Substitutions in a minibinder against ribosomal protein uS7

The starting design is an 80-residue minibinder that lays two helices across the small ribosomal subunit protein uS7. All structures and effects on binding described here are computed, not measured.

Target: MGPKLLQDPKLPPPADMRSKPAPKRIVTPDPNFQSDIVTKLINRVMKSGKKSVARAQVYTAFGIIKNQTGQEPLPVFLTALENIRPQMEVRSRRIGGAAYQVPSPVRGPRRDSLAIRWLITAAISRPNSQFHTFADKLAVEIIDAANSTGGAIKKKMDTHRMAEANKAFAHFRW

Starting design: GMSPEEKLEALKAESGEELKQTAIDRLVDADNAVDPIPNLAVEQSQDGSLTDDEIFEQGAARGDRAWDETLEFAMEIMNQ

In silico complex, binder last:
């Protein structure tokens, strides 16, 4: 292991280090659903200055889910996320100046982050011919993911397939 | 390629529907890319300043930030 960060107080931080993610915080559960993962979805849809708009979009999507499935939307959403959450990904590693795609297990918080990213990207990518708003698209993507289909599930499957295709490099994992 | 900021500025010069589709395509590209290793983190890893985990975390944060910025722009186009 390299030197600990405590050995750096006399060095100026590199420019890229100022872009490090904020330290992790306890995510406050969403007041209407009492779920920290709903809060994570809302926060990812828009920055904190626009949370009321993001919250309205997510709540509208949940209303659409209830109307279309007859089921409570939070359990449907939780099922969808669990289906999307990856177990494996590839990570780039440099060894002797060469870059390799190394299969690596996905850690807990990153599993949530990837699942939410893939859900949003898949939702917004849906064609406008049948879906008029982001809330419509999000609702349908969540329903599909809960049934193990849709764009986010395809992304999970492709990611696992990539990890398997590179299994010969598993010994480069760190 | 162009930085995420440069990509966002180019998108604003296009028509609304073309711009929306371009932003969506870039979100898909960001989800398909392996997170980049920042050049400065590579230099620090070579002199022992960062561990391999710290290098990965910096690349992942860079990828997350790029994705977040692209999404923010796409959502502004959609008026949401």

Both binder helices meet the target helix that carries Arg117, Ile120, Thr121 and Ile124. The first contributes Ile24, Leu27 and Asp31, and the second Trp67, Leu71 and Met78. To one side, binder Val34, Val42, Asp52 and Phe56 reach a target strand running from Val90 to Arg94. The site is rich in arginine and lysine, which pair with the binder's acidic residues. Each mutant is made from the best design so far, called the parent.

Mutant 1 combines Ala30→Leu, Asp31→Glu and Gln58→Met. In the parent, Ala30 grazes target Arg117 and Gln58 has no lasting contact. Asp31 forms a salt bridge with target Arg117, rests against Trp118 and Thr121, and hydrogen-bonds to Thr121 and, through its backbone, Lys155. My guess from the prediction is that this combination greatly weakens binding. No reliable bound arrangement emerges. Lengthening the closely surrounded Asp31 may be responsible, but the three substitutions cannot be separated.

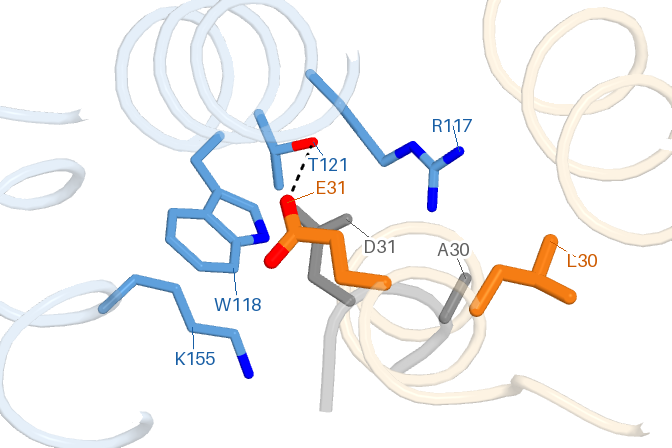
Asp31→Glu and Ala30→Leu, with old side chains in gray, new ones in orange, and target Arg117, Trp118, Thr121 and Lys155 in blue. Dashes in these pictures mark polar contacts in a single prediction; the text goes by what most predictions agree on, which may be fewer bonds.

Mutant 2 is Met75→Phe, in the second helix, where the methionine lies against target Met46 and Phe134. Following this substitution, the binder is predicted to bind more weakly. The ring keeps Phe134 and trades Met46 for Val45 and Ile124. The binder also shifts, separating its Phe56 from target Trp174, Leu71 from Val45, and Glu76 from Lys50. In this parent, making room for a rigid ring seems to cost contacts elsewhere.

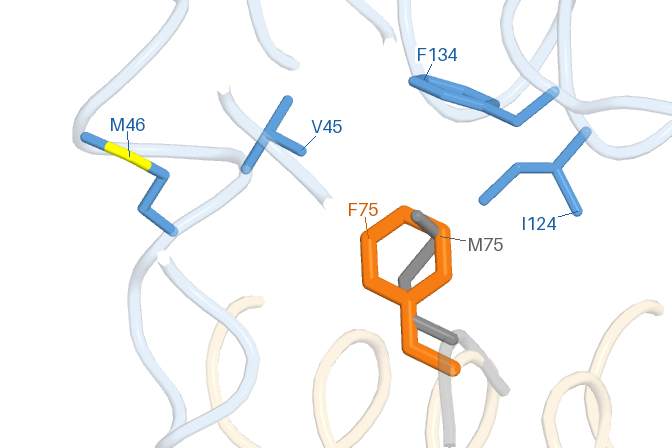
Met75→Phe with target Val45, Met46, Ile124 and Phe134.

Mutant 3 is Lys20→Pro, at a first-helix position that only brushes target Asn128. In this binder, the substitution sharply reduces predicted binding, and the complex cannot be placed with confidence. With so little contact to lose, the likely cause is the fold: proline lacks the amide hydrogen that a helix needs for its backbone hydrogen bonds.

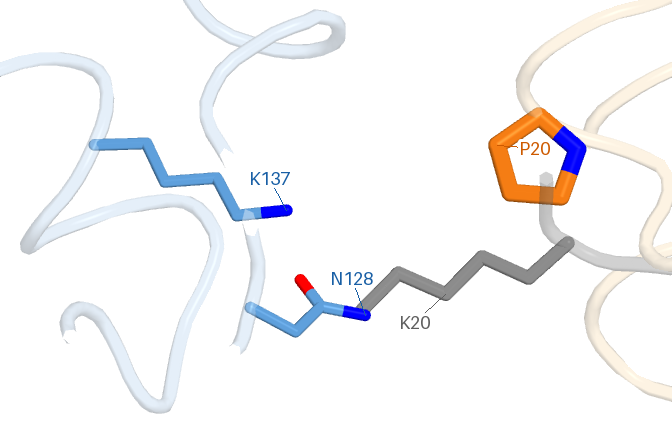
Lys20→Pro with target Asn128 and Lys137.

Mutant 4 is Trp67→Glu. The tryptophan projects from the second helix against target Arg44, Arg117 and Ile120, and hydrogen-bonds to Thr121. The predicted direction for binding is steeply downward, with no dependable docking. Although the neighboring arginines could pair with an acid, glutamate probably cannot replace the broad aromatic surface that fills the space between them and Ile120.

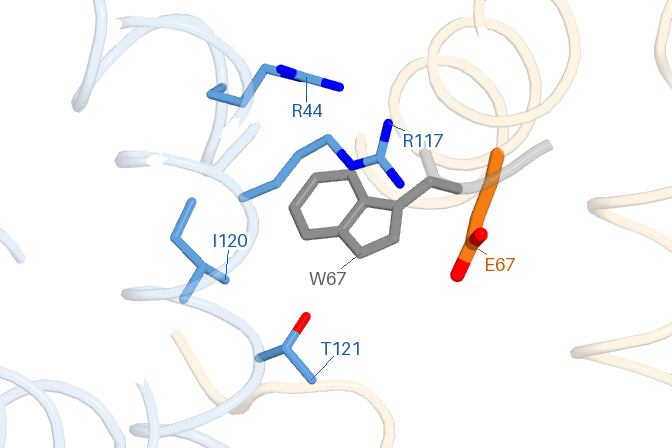
Trp67→Glu laid onto the parent's pose, with target Arg44, Arg117, Ile120 and Thr121.

Mutant 5 carries Val34→His, Glu57→Gln and Leu71→Tyr. Val34 sits on the target strand at Val90, Arg91 and Ser92, Glu57 pairs with target Arg107, and Leu71 nestles against target Val45 and Ile120. This form of the binder is expected to grip the target far less tightly. It finds no well-defined position. Crowding by either new ring or loss of the salt bridge could contribute, and none can be singled out.

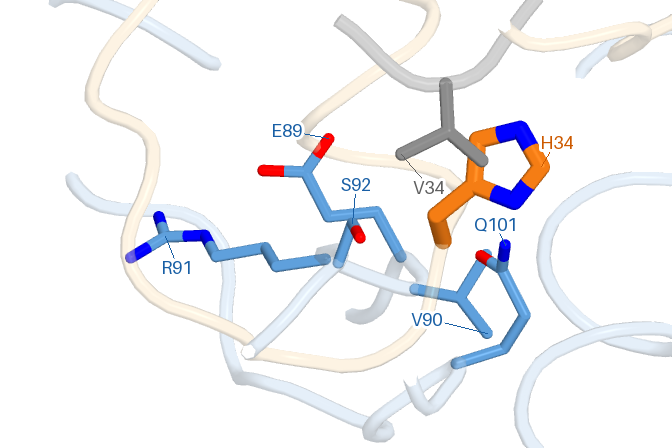
Val34→His laid onto the parent's pose, with target Glu89, Val90, Arg91, Ser92 and Gln101.

Mutant 6 is Ala30→Ile, enlarging the first-helix residue that grazes target Arg117. My reading of the prediction is that this strengthens binding, and the mutant becomes the parent. The isoleucine still only grazes Arg117, so its direct contacts do not explain the gain. The binder shifts, and the added bulk may favor a better seating.

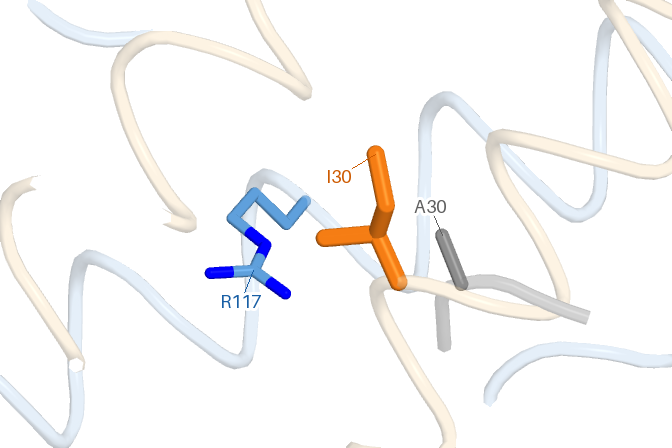
Ala30→Ile with target Arg117.

Mutant 7 makes Met75→Phe in the Ile30 parent, where the methionine again touches target Met46 and Phe134. Following the substitution, the binder is modelled to bind about as strongly as before, and Met75 stays. This time the ring adds target Val45 and Ile124 without giving up Met46, although the binder moves and its Met78 loses target Phe134. The cost of phenylalanine apparently depends on how the parent sits, and it improves neither parent.

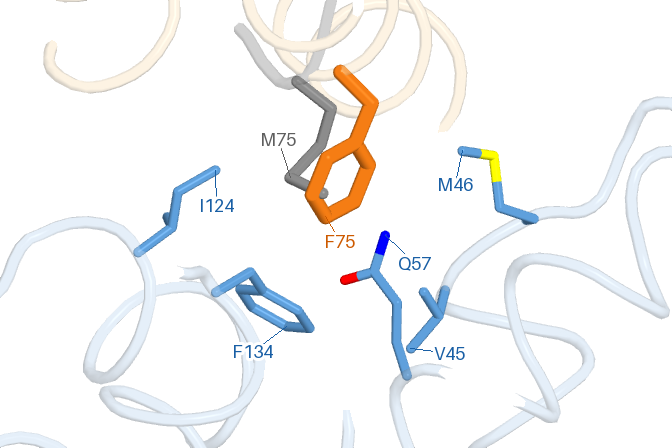
Met75→Phe with target Val45, Met46, Gln57, Ile124 and Phe134.

Mutant 8 is Phe56→Asp. The ring, on the second helix, lies against target Arg91, Arg110 and Trp174. In this binder, aspartate greatly reduces computed binding. It forms a salt bridge with Arg91 but loses the other partners, and the shifted binder also loses the bridge from its Asp52 to target Arg93. An exposed charge pair seems a poor exchange for aromatic packing.

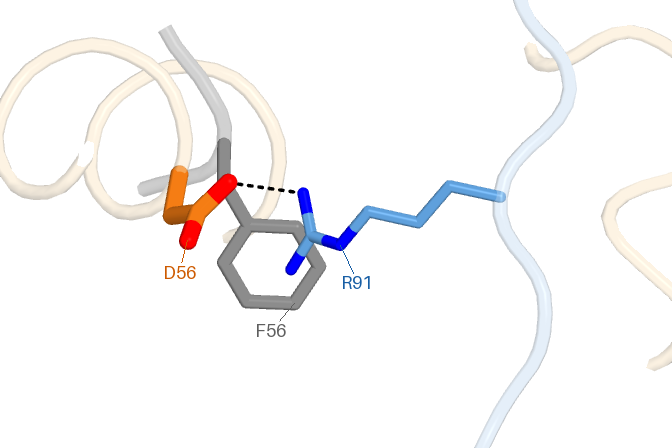
Phe56→Asp with target Arg91, the parent laid onto the new pose.

Mutant 9 is Arg65→Met, at a second-helix position with no consistent target contact. Predicted binding moves in neither direction, so the parent stands. The binder shifts, but methionine finds no partner either. Removing a positive charge might seem useful against a basic target, yet this one is probably too far from the site to matter.

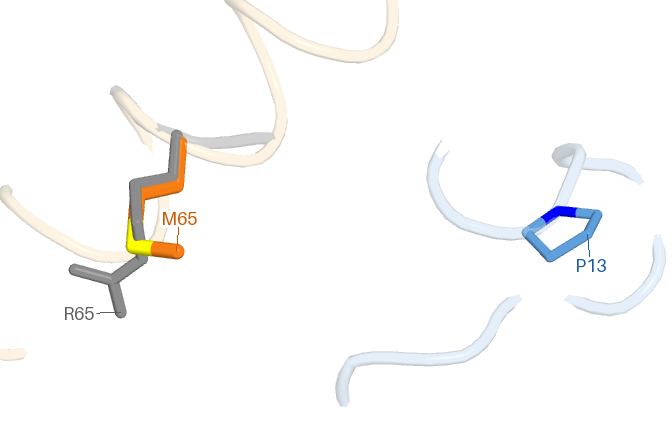
Arg65→Met with target Pro13.

Mutant 10 is Phe73→Ser, also on the second helix and without a regular partner on the target. The serine form is predicted to grip about as tightly, and is not carried forward. Despite a shift in the binder, serine stays out of the interface, suggesting that this ring is dispensable for the bound arrangement.

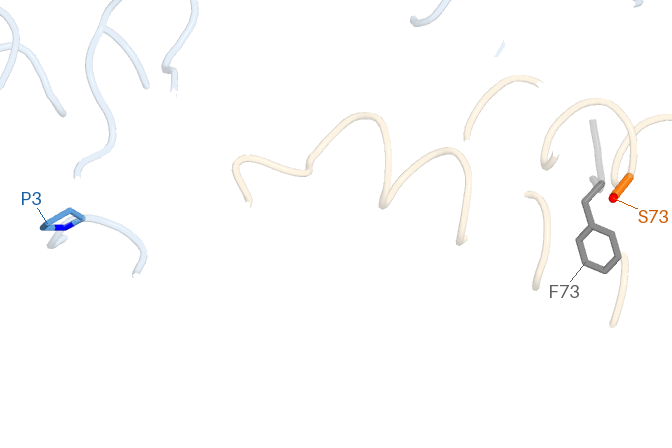
Phe73→Ser with target Pro3.

Mutant 11 is Glu5→Arg, a charge reversal early in the first helix, where the glutamate makes no persistent target contact. My guess from the computed result is that binding is essentially unchanged, and Glu5 stays. The binder adjusts its position, but the arginine remains clear of the target, which probably explains the tolerance.

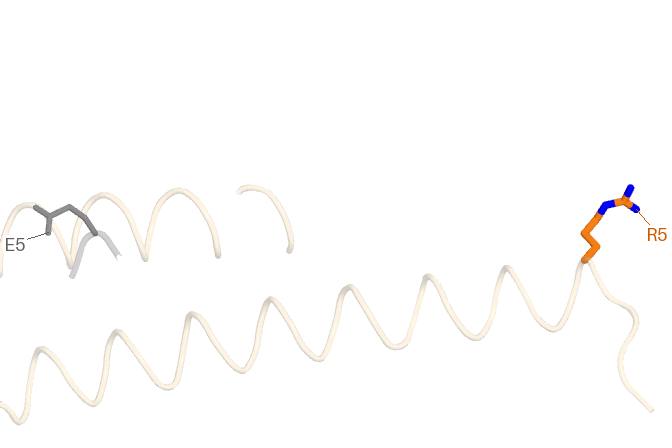
Glu5→Arg, the parent laid onto the new pose, with no target residue near enough to draw.

Mutant 12 combines Gly63→Ala, Asp64→Glu and Glu76→Asp along the second helix. Asp64 bridges target Arg44 and Arg117, while the other two have no stable contact in this parent. Following these substitutions, the binder is predicted to bind more strongly, and all three are carried forward. Glu64 keeps both arginines, Asp76 pairs with target Lys50, and Ala63 stays off the target. As the binder resettles, its Val34 gains target Val90, and its Glu72 takes over from Asp68 against target Lys47. Alanine may steady the helix and the acids may be better placed, but the credit belongs to the set.

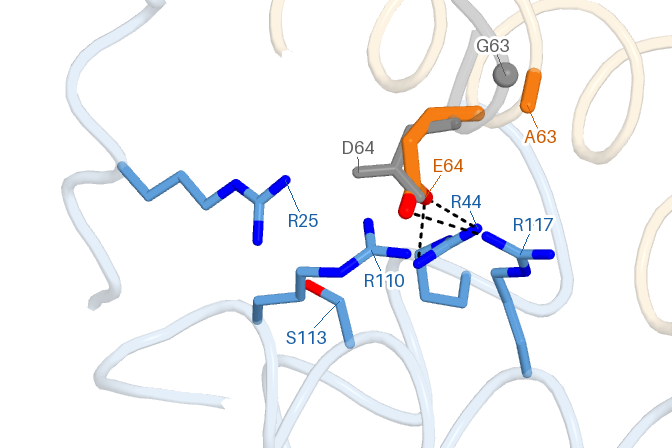
Asp64→Glu and Gly63→Ala with target Arg44, Arg110, Ser113 and Arg117.

Mutant 13 is Phe56→Glu, replacing a ring that now rests on target Arg91 and Arg110. In this binder, glutamate reduces predicted binding. It pairs with Arg91 and loses Arg110, while a shift pulls binder Val34 off target Val90 and Gln101, and binder Asp35 off Ser92. As with aspartate, the likely lesson is that a flat ring serves these arginines better than an opposite charge does.

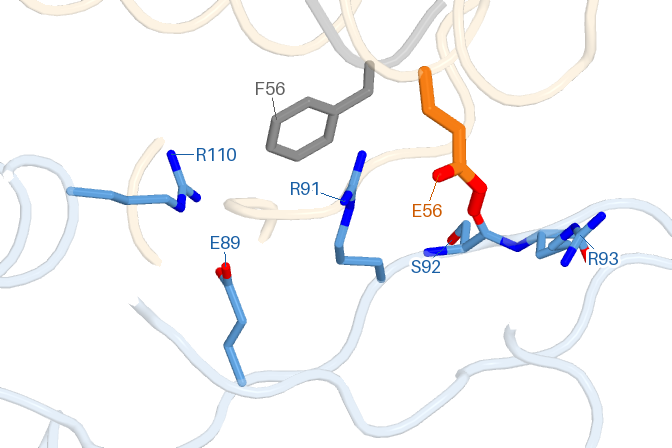
Phe56→Glu with target Glu89, Arg91, Ser92, Arg93 and Arg110.

Mutant 14 is Val34→Gln, in the first helix, where valine touches target Val90 and Gln101. The computed effect on binding is neither upward nor downward, and valine stays. Glutamine lies against Gln101 and hydrogen-bonds to it, but leaves Val90. The polar contact gained may roughly offset the nonpolar one lost.

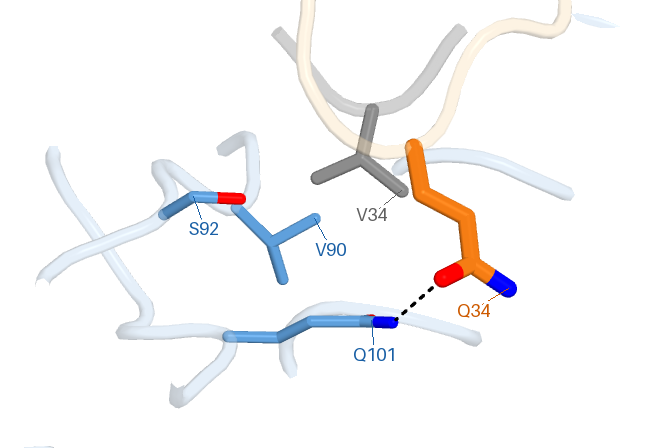
Val34→Gln with target Val90, Ser92 and Gln101.

Mutant 15 is Asp31→Met. The aspartate pairs with target Arg117, touches Trp118, and hydrogen-bonds to Thr121 and, through its backbone, Lys155. The methionine form is predicted to grip far more tightly, and becomes the parent. Met31 settles against Thr121 and the binder repositions. Its Val28 replaces Ile24 on target Ile124 and Ser125, its Gln21 gains a hydrogen bond to Asn128, and its Asn32 loses one to Lys155. Methionine probably avoids the cost of partly burying a charge and lets the first helix sit more favorably.

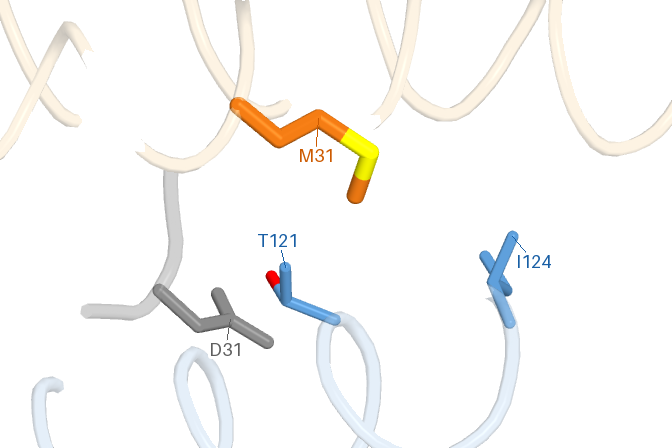
Asp31→Met with target Thr121 and Ile124, the parent laid onto the new pose.

Mutant 16 combines Ile24→Met, Val34→Glu and Asn39→Tyr in the first helix. Ile24 and Val34 now only skim target Ile124 and Arg117, respectively. Asn39 lies against target Arg91 and Ser92 and hydrogen-bonds to the backbone of Val90 and Ser92. I read the prediction as a severe weakening of binding. Met24 and Glu34 remain marginal, and Tyr39 has no hold on the target. The binder shifts, its Gln21 losing target Asn128 and its Asp35 losing the Arg117 bridge and its packing against Lys155. Loss of the small amide on the strand is the leading suspect, though it is not tested alone.

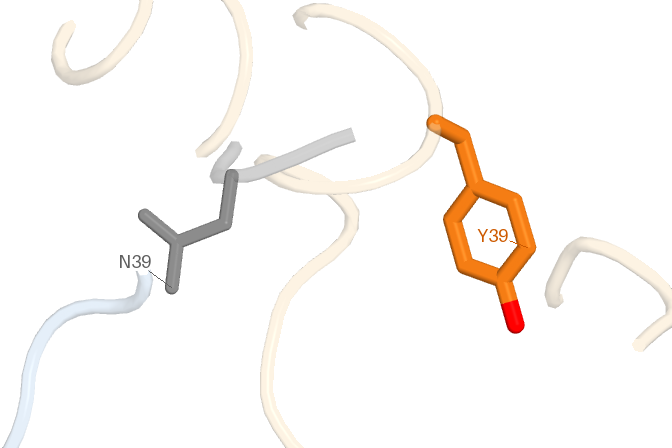
Asn39→Tyr, the parent laid onto the new pose, with no target residue near enough to draw.

Mutant 17 is Trp67→Phe. The tryptophan still contacts target Arg44, Arg117 and Ile120 and hydrogen-bonds to Thr121. Following the substitution, the binder is expected to bind about as strongly as before, and Trp67 stays. Phenylalanine keeps the packing without the hydrogen bond. Binder Met31 and Glu72 gain target Ile124 and Ser48, while binder Leu71 and Met75 lose Val45 and Met46. Set beside Trp67→Glu, this suggests that the aromatic surface matters more than the hydrogen bond.

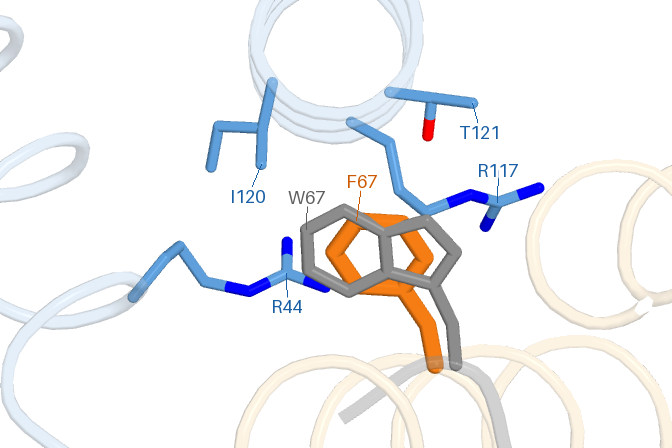
Trp67→Phe with target Arg44, Arg117, Ile120 and Thr121.

Mutant 18 is Phe56→Lys, at the ring lying against target Arg91 and Arg110. In this binder, lysine greatly reduces modelled binding. It makes no lasting contact, and the first helix slips: binder Gln21 exchanges target Asn128 for the Ser125 backbone, Val28 moves from Ser125 to Thr121, Ile24 regains Ile124, and Asp35 stops packing against Lys155. Repulsion from the arginines probably adds to the loss of the ring.

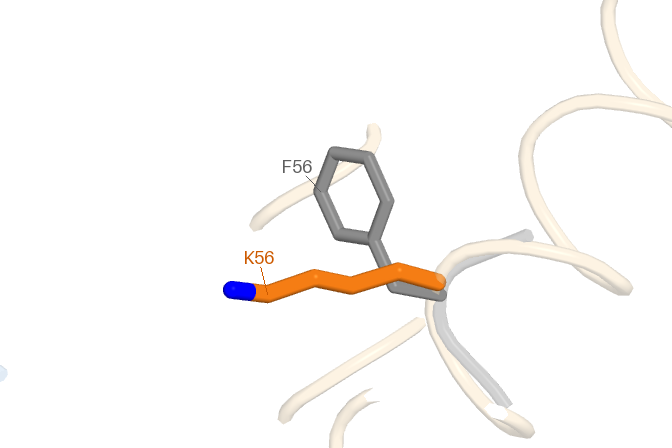
Phe56→Lys, the parent laid onto the new pose, with no target residue near enough to draw.

The best design is mutant 15, which carries Ala30→Ile, Asp31→Met, Gly63→Ala, Asp64→Glu and Glu76→Asp. It is predicted to bind far better than the starting design, and its interface is modelled with confidence.

Final design: GMSPEEKLEALKAESGEELKQTAIDRLVDIMNAVDPIPNLAVEQSQDGSLTDDEIFEQGAARAERAWDETLEFAMDIMNQ

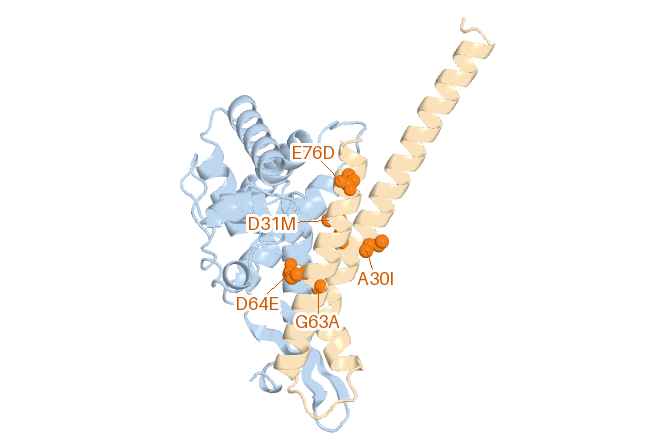
The final complex, with the target in pale blue, the binder in pale orange, and side chains that differ from the start as orange spheres.

The predictions favor a nonpolar center against the target's helices. Binder position 31 does much better with methionine on target Thr121 than with aspartate, despite the acid's polar contacts, and position 30 prefers isoleucine to alanine for reasons the contacts leave open. Position 67 suits an aromatic ring, either tryptophan or phenylalanine. Binder Val28, Leu71, Met75 and Met78 extend this surface over target Val45, Met46, Ile120, Ile124 and Phe134, with nothing gained by phenylalanine at 75.

Along the target strand, the favored arrangement has binder Phe56 against Arg91 and nearby Arg110 and, less certainly, a small amide at 39 to bond with the backbone. Acids at binder positions 35, 52, 53, 57, 64, 68 and 76 meet the surrounding arginines and lysines. Positions 5, 65 and 73 tolerate the substitutions tried, as position 34 does glutamine. The predictions argue against proline within the first helix, a charge of either sign at 56, and an acid at 67: even on this basic surface, they favor keeping the rings that lie against arginines.